# A nanobody interface on a HicA family toxin

The target was a type II toxin-antitoxin system HicA family toxin from the DPANN group: MSGKKTRDGLDLNRILCVAQEMGVEIRTGGKHPYNLNYKGMRPCPIATSTHAKKMVVPWMAEATGLERTNLYQAIRRGYLN

The starting design was a nanobody (VHH): QVQLQESGGGLVQAGGSLRLSCTASGRRVYILGMGWFRQAPGKEREFVATVTWNRRDADYADSVKGRFTISRDNAKNTVYLQMNSLKPEDTAVYYCAASKGLVIKSESDYNYWGQGTQVTVSS

Modelled complex:
């Protein structure tokens, strides 16, 4: 976990910390190392092959209603609040 | 450091309506869900209604479904509870609550609480 990054260079652990803080479900053990789940949305896969800015940030914005810029910054620092 | 301030409580006759408001203020805190709980004298505080920031997940206690409607004004950081067809058993202190997370299943999911507003429904 520590030191692993997405394809676009975001820290995987920090993405998961933000996801946990916002209260979405984090599933493991499928085709991808991690999948974010939230009621009424397609799962969001997260792996080192993922472009997080293009794939994870928009998913988080849809789930929370927060702006993409705010979610990107939260991922960079590793926490939402 | 989020402060919640309720308003709109009062005395109303059975069958009447009230609208509660709750405004969140504070710095650098994203609130993802807001809701209402109530506590009647001698009873445990119970869930009434909740809504998420994106308004995708609104939920209600069975006892209020069809009579109460929760809504949000995100620009004002305010949640509303429209209470129609009020009954004497709706008499309680109503508490606004706010959550930093999207999963809003129980009282423990809420991080911030208002001081409450009294609603009294007379027969």
């Amino acid at each position: 976990m520590s030191g692993k990054k997405t394809r676009d260079g975001l820290d995987l652990n920090r993405i998961l910390c933000v996801a946990q803080e916002m209260g979405v479900e984090i599933r493991t053990g499928g085709k991808h190392p991690y999948n974010l789940n939230y009621k009424g949305m397609r799962p969001c896969p997260i792996a080192t092959s993922t472009h997080a800015k293009k794939m994870v940030v928009p998913w988080m914005a849809e789930a929370t209603g927060l702006e993409r810029t705010n979610l990107y910054q939260a991922i960079r620092r590793g926490y939402l609040n | 450091q989020v402060q919640l301030q309720e308003s709109g409580g009062g005395l109303v006759q059975a069958g009447g309506s009230l609208r509660l408001s709750c405004t969140a203020s504070g710095r650098r805190v994203y609130i993802l869900g807001m809701g209402w709980f109530r506590q009647a004298p001698g009873k445990e505080r119970e869930f009434v209604a909740t809504v998420t920031w994106n308004r995708r997940d609104a939920d209600y206690a069975d006892s209020v479904k069809g009579r109460f409607t929760i809504s949000r004004d995100n620009a004002k950081n305010t949640v509303y509870l429209q209470m129609n067809s009020l009954k004497p058993e709706d008499t309680a202190v109503y508490y606004c609550a706010a959550s930093k997370g999207l999963v809003i299943k129980s009282e423990s999911d809420y991080n911030y609480w208002g001081q409450g507003t009294q609603v009294t429904v007379s027969s």

The site on the target comprised the helical residues Glu21, Met22 and Glu62 to Thr64, together with loop residues including Tyr38, Lys39, Gly65, Leu66, Leu80 and Asn81. The nanobody initially met it with Tyr30 and Leu32 of CDR1, Trp53, Asn54, Arg56 and Asp57 of CDR2, and Lys100 and Leu102 of CDR3. Numbering is sequential along each chain and follows no antibody scheme.

All structures and changes in binding were computed, not measured at the bench. Each mutant was made from the best nanobody so far, called the template.

## CDR2 and CDR3 around target Thr64

The mutation p.Trp53Tyr strengthened predicted binding and was carried forward. In CDR2, tryptophan had rested on target Gly65 and hydrogen-bonded to its backbone. Tyrosine gave up that bond but lay against both Gly65 and Leu66. Binder Asn54 also settled against target Thr64, while binder Lys100 eased off target Asn81. The smaller ring may have fitted this helix end more closely.

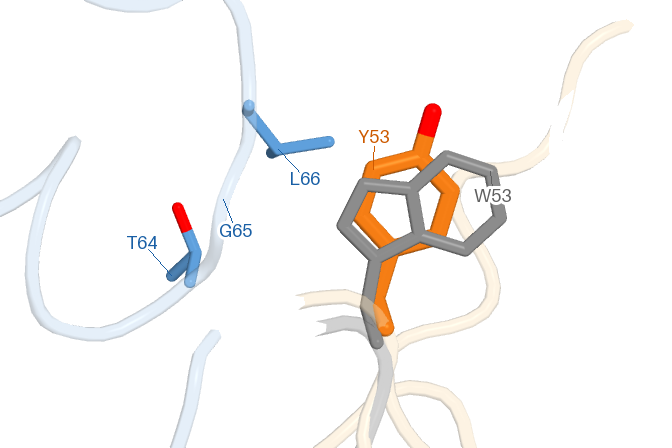
The p.Trp53Tyr site, with the old side chain gray, the new one orange, and target Thr64, Gly65 and Leu66 blue. The close-ups each come from a single predicted structure, whose polar contacts are dashed; a bond that most other predictions lack is treated as absent in the text.

With p.Leu102Tyr, predicted binding was far weaker. This CDR3 leucine had nestled against target Tyr38, Ala63 and Thr64, with a main-chain hydrogen bond to target Met22. The mutant could not be placed reliably, so it is only an inference that the space suited leucine better than a long, rigid ring.

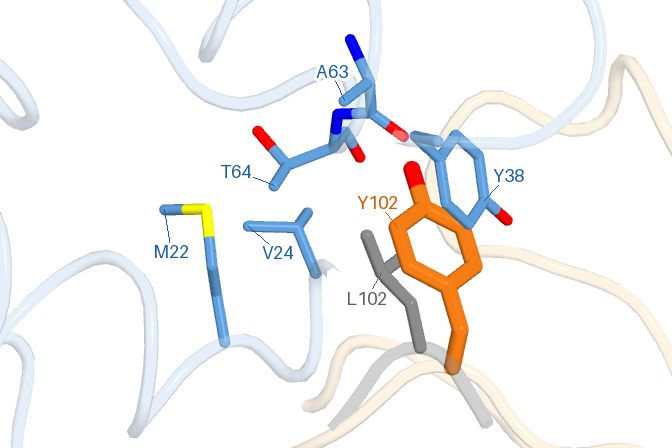
p.Leu102Tyr overlaid on the template's pose, near target Met22, Tyr38, Ala63 and Thr64.

The double mutant p.Asn54Phe/p.Leu102Arg was also predicted to bind much more weakly. CDR2 Asn54 had hydrogen-bonded to the target backbone from Glu62 to Thr64. Phenylalanine has no polar side-chain group, and arginine brought a charge to the packing site of Leu102. Either could have been responsible, and no trustworthy complex emerged.

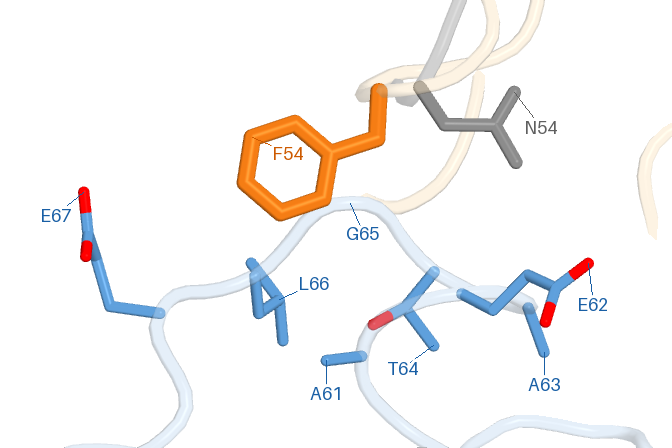
p.Asn54Phe overlaid on the template's pose, beside target Ala61 to Glu67.

## CDR1 and the contact with target Tyr38

Predicted binding grew stronger with p.Tyr30Ile/p.Gly101Ala, which became the template. In CDR1, Tyr30 had lain against target Leu66, Asn70, Leu80 and Asn81, hydrogen-bonding to Asn70. Isoleucine kept the two leucines, good partners for an aliphatic side chain, and a backbone hydrogen bond to Asn81. In CDR3, Ala101 grazed target Gly23 as well as Glu21 and Met22, which glycine had already brushed. Binder Asn54 lost its packing on target Thr64. The gain could not be assigned to either mutation alone.

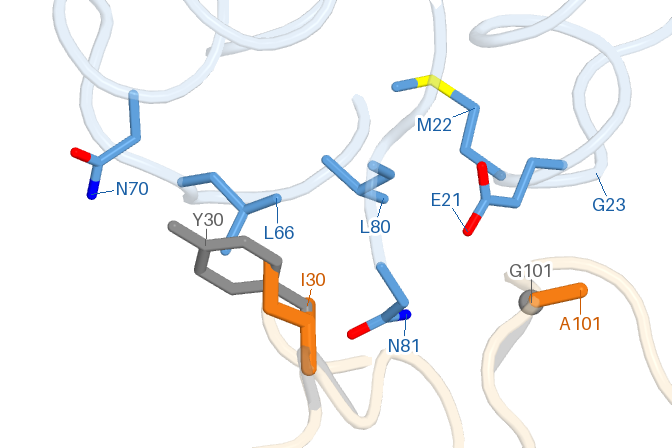
p.Tyr30Ile/p.Gly101Ala with target Glu21 to Gly23, Leu66, Asn70, Leu80 and Asn81.

Introducing p.Arg28Ser left predicted binding about the same, and the template stood. The CDR1 arginine had made no lasting contact, and serine only skimmed target Asn81. Binder Ile30 gained packing on that asparagine without evident benefit.

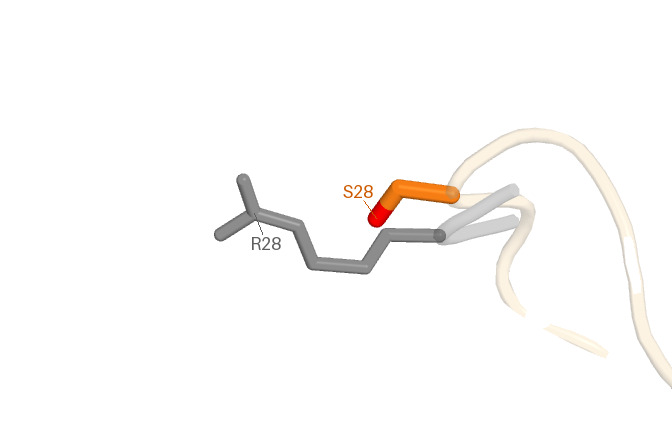
p.Arg28Ser, with no target residue near enough to draw.

For p.Leu32His/p.Asp57Leu, predicted binding was far weaker. CDR1 Leu32 had sat among target Met22, Thr64 and Leu66, while CDR2 Asp57 had hydrogen-bonded to target Tyr38 and leaned on it and Lys39. The pair put a polar ring on a mostly nonpolar patch and removed a hydrogen-bond acceptor. The mutant's placement was uncertain, and the two effects could not be separated.

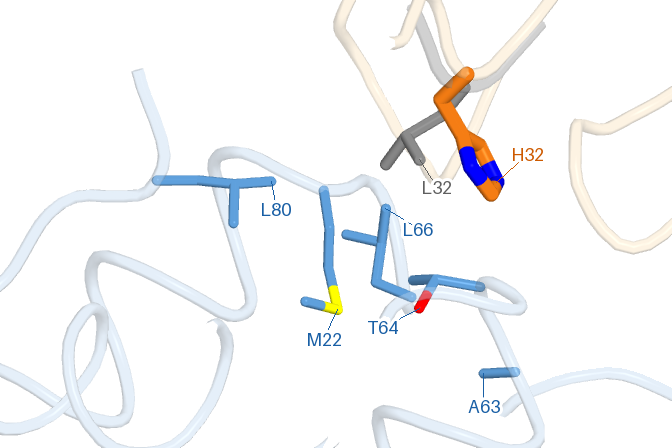
p.Leu32His overlaid on the template's pose, near target Met22, Thr64 and Leu66.

At the same CDR1 position, p.Leu32Pro weakened predicted binding. Proline retained target Met22 but no longer reached Thr64 or Leu66, and binder Leu102 lost target Ala63. New contacts from binder Arg28, Val29 and Ile30, to target Glu21, Asn81 and Met22 respectively, did not compensate. Proline was probably too short to span the patch and may have reshaped the loop.

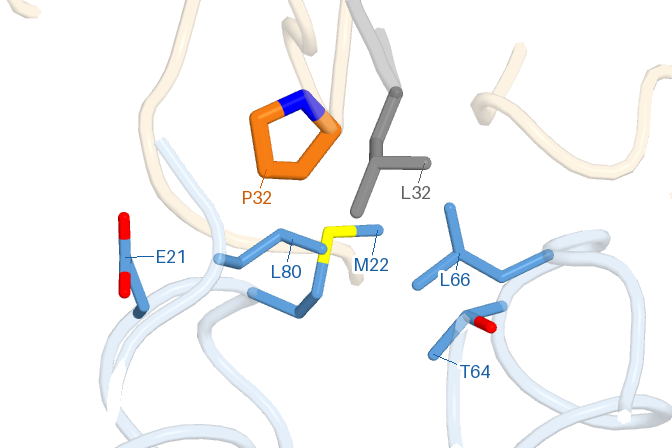
p.Leu32Pro with target Glu21, Met22, Thr64, Leu66 and Leu80.

The single mutation p.Asp57Met made predicted binding much weaker. Methionine still lay against target Tyr38 and Lys39, but the hydrogen bond to Tyr38 disappeared, as did the main-chain bond between binder Asn54 and target Thr64. Packing alone seemed insufficient here, and aspartate's negative charge may also have suited the neighboring lysine.

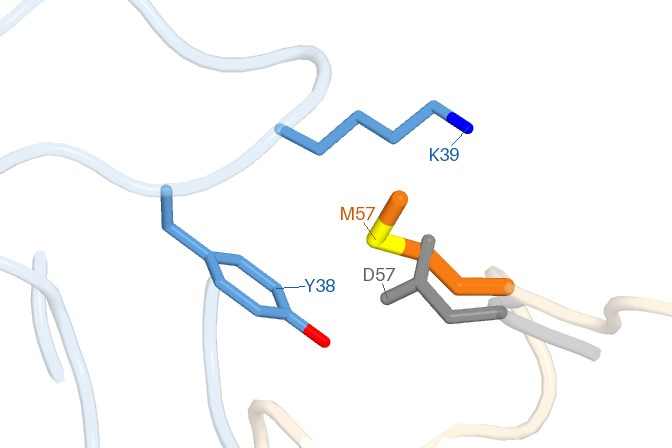
p.Asp57Met beside target Tyr38 and Lys39.

Predicted binding was essentially unchanged by p.Ile30Val, so isoleucine stayed. Valine kept target Leu66 and the backbone hydrogen bond to target Asn81, and packed against Asn81 in place of Leu80. Either branched, nonpolar side chain appeared adequate.

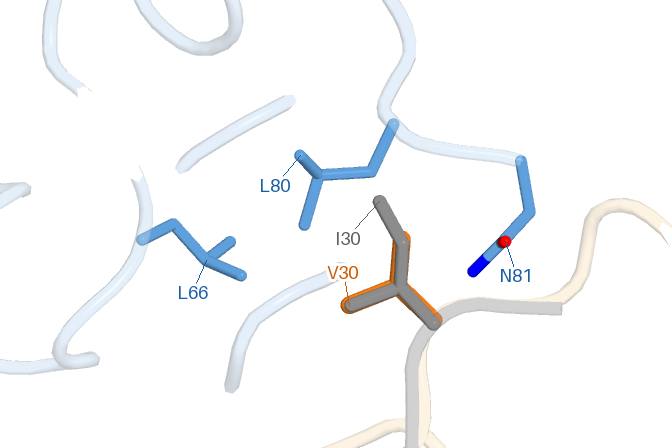
p.Ile30Val beside target Leu66, Leu80 and Asn81.

## The target's helix end and the surrounding binder loops

The mutant p.Tyr53His showed stronger predicted binding and took over as the template. Histidine preserved tyrosine's packing on target Gly65 and Leu66, and added both packing on Thr64 and a hydrogen bond to its backbone. Binder Asn54 also came against target Ala63. Helix ends often expose backbone carbonyls, which may explain the preference for a compact ring able to donate a hydrogen bond.

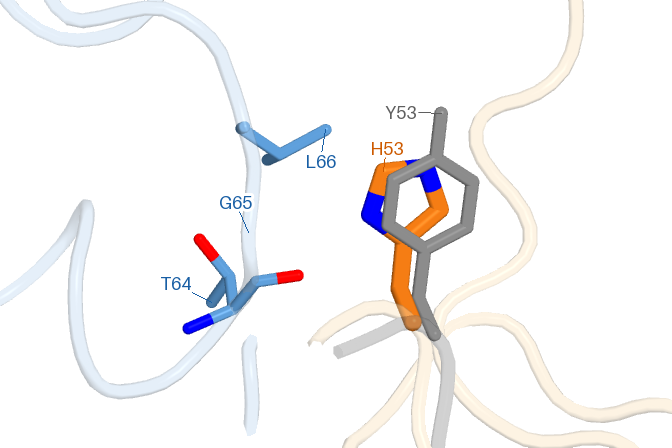
p.Tyr53His with target Thr64, Gly65 and Leu66.

In CDR3, p.Asp109Gln made no appreciable difference to predicted binding and was not kept. Neither residue engaged the target consistently. Binder Asn54 lost its hydrogen bond to the backbone of target Glu62, which suggested that this particular bond was dispensable.

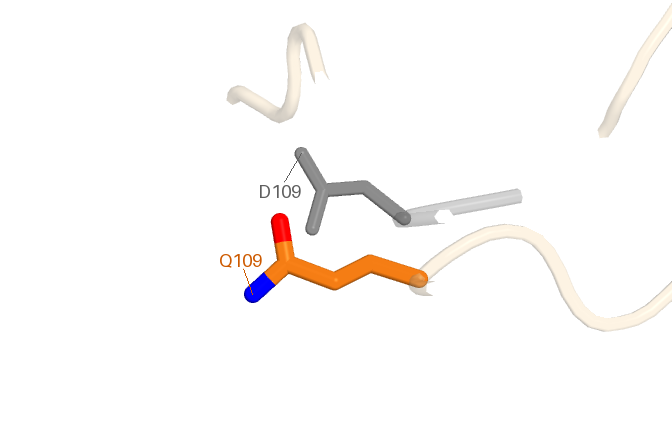
p.Asp109Gln, with no target residue within drawing range.

Much weaker predicted binding followed p.Leu32Glu. No dependable complex was obtained, but leucine's former place among target Met22, Thr64 and Leu66 offered a likely reason: burying a carboxylate without a countercharge is costly. Like the histidine and proline mutants, this one was consistent with a need for nonpolar reach.

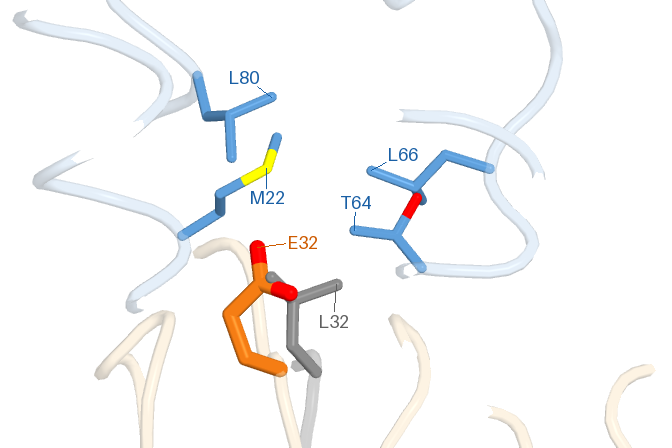
p.Leu32Glu overlaid on the template's pose, near target Met22, Thr64, Leu66 and Leu80.

The pair p.Arg56Asn/p.Lys100Met greatly weakened predicted binding. CDR2 Arg56 had hydrogen-bonded to the backbone of target Glu62, whereas the shorter asparagine found no steady partner, and binder Asn54 lost its bond and packing with target Ala63. In CDR3, Met100 lay against target Asn81, which lysine had only brushed, and binder Asp57 gained a salt bridge to target Lys39. The lost contacts pointed toward position 56, although neither mutation was tested alone.

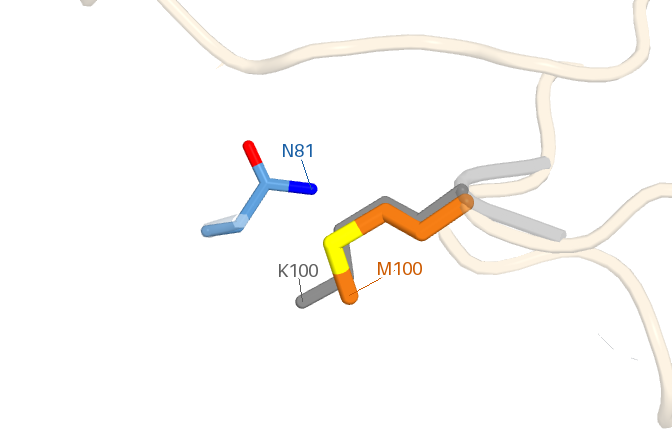
p.Lys100Met beside target Asn81.

With p.Asn54Asp/p.Arg56Tyr, predicted binding was again far weaker. Between them, the original CDR2 residues had bonded to the target backbone from Glu62 to Thr64. Aspartate cannot donate to carbonyls as asparagine does, and tyrosine lacks arginine's flexibility and charge. Both explanations remained tentative, since the mutations came together and the mutant had no well-defined position on the target.

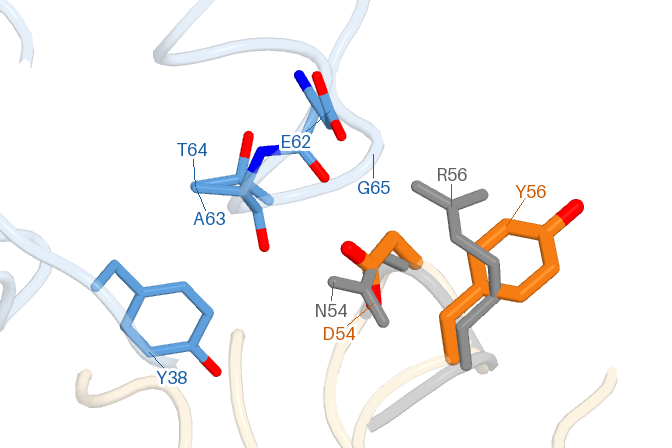
p.Asn54Asp/p.Arg56Tyr overlaid on the template's pose, with target Tyr38 and Glu62 to Gly65.

## CDR3 and the flanks of CDR2

The mutant p.Asp59Pro/p.Leu102Lys was predicted to bind far more weakly. CDR2 Asp59 had no stable target contact in the template, whereas Leu102 was seated against target Tyr38, Ala63 and Thr64. The modelled arrangement was unreliable. A charge at position 102 was a plausible cause, as in the arginine mutant, but proline could also have distorted CDR2.

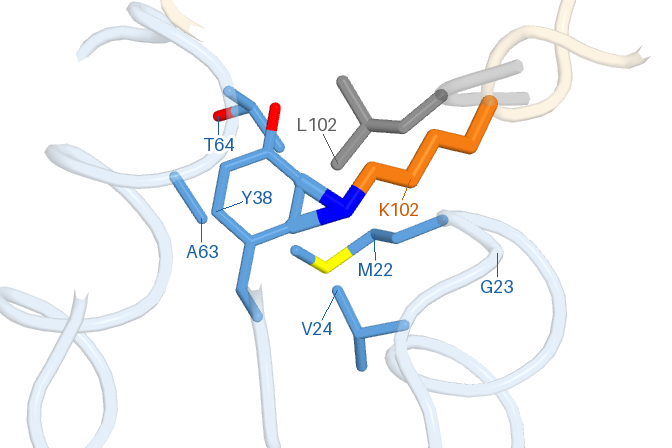
p.Leu102Lys with target Met22 to Val24, Tyr38, Ala63 and Thr64.

Predicted binding held roughly steady with p.Ser106Arg, and the template was retained. Neither serine nor the much larger arginine made persistent contact from this CDR3 position.

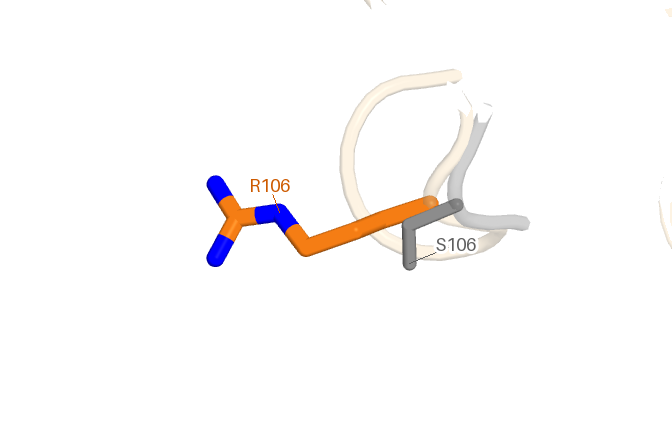
p.Ser106Arg, with no target residue close enough to show.

Likewise, p.Ser99Ala left predicted binding about level and was set aside. This CDR3 residue had no regular target partner before or after, and its hydroxyl seemed unnecessary.

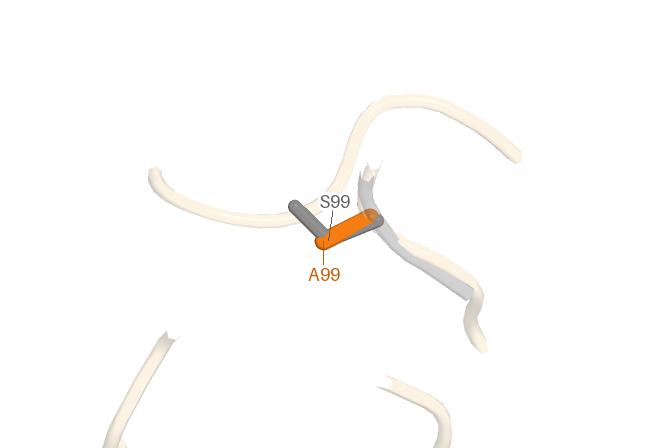
p.Ser99Ala, with no target residue near enough to appear.

The mutation p.Lys100Arg gave neither clearly stronger nor weaker predicted binding, so the template did not change. Lysine had lightly touched target Glu21 and Asn81. Arginine kept the positive charge and added only a glancing contact with target Met22.

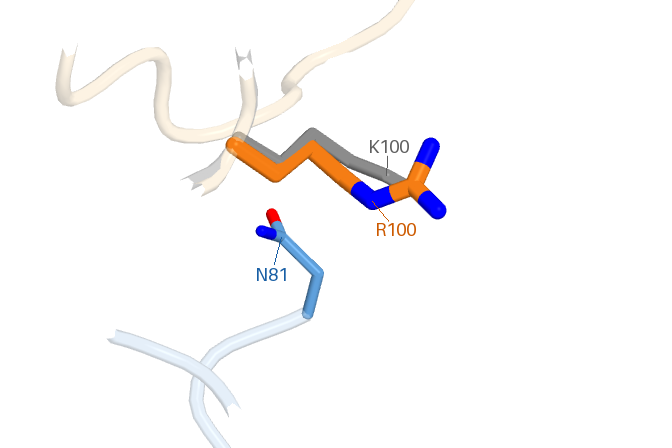
p.Lys100Arg beside target Asn81.

The combination p.Thr52Gln/p.Lys100Arg strengthened predicted binding and was adopted. Because Arg100 alone had been neutral on the same template, the gain presumably required Gln52 in CDR2, by itself or together with the arginine. The contacts did not explain it. Position 52 still only grazed target Tyr38, position 100 still grazed target Glu21 and Asn81, and binder Asn54 lost its bond to target Glu62 and its packing on Ala63.

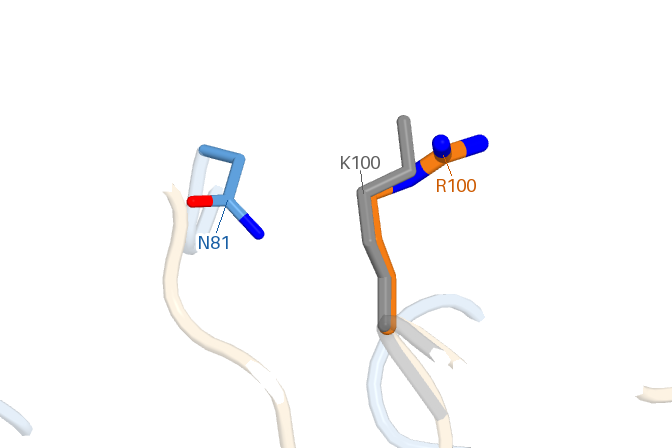
p.Lys100Arg in the double mutant, beside target Asn81.

## The interface as a whole

The best design carried p.Tyr30Ile/p.Thr52Gln/p.Trp53His/p.Lys100Arg/p.Gly101Ala relative to the start. Its predicted binding was far stronger, and its interface was modelled with confidence.

Its sequence was: QVQLQESGGGLVQAGGSLRLSCTASGRRVIILGMGWFRQAPGKEREFVATVQHNRRDADYADSVKGRFTISRDNAKNTVYLQMNSLKPEDTAVYYCAASRALVIKSESDYNYWGQGTQVTVSS

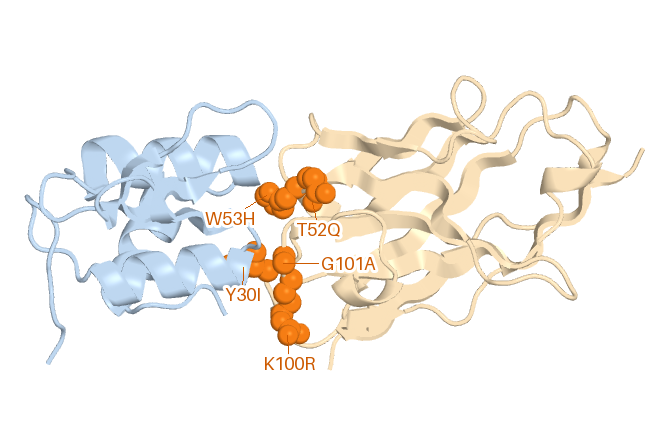
The final complex, with the target pale blue, the binder pale orange and side chains that differ from the start as orange spheres.

The predictions favored aliphatic side chains at three binder positions: Leu32 against target Met22, Thr64 and Leu66; Leu102 against target Tyr38, Ala63 and Thr64, with its backbone bonded to Met22; and isoleucine or valine at position 30, beside target Leu66 and the C terminus. Every mutant that replaced either binder leucine, whether with a charge, an aromatic ring or proline, had weaker predicted binding, although several carried a second mutation.

In CDR2, they favored polar partners. His53, Asn54 and Arg56 hydrogen-bonded to the target backbone from Glu62 to Thor64, and Asp57 to target Tyr38. Binder Asp59 formed a salt bridge with target Lys39 in the final model, though its value was never isolated. The computed results argued against a nonpolar residue at position 57 and, less directly, against replacing Asn54 or Arg56.

Gln52, Arg100 and Ala101 were favored only as parts of pairs, while binder positions 28, 99, 106 and 109 tolerated the mutations tried without gain. Overall, the predictions favored a binder that covered the target's nonpolar patches with branched side chains and met its helix end with hydrogen-bond donors.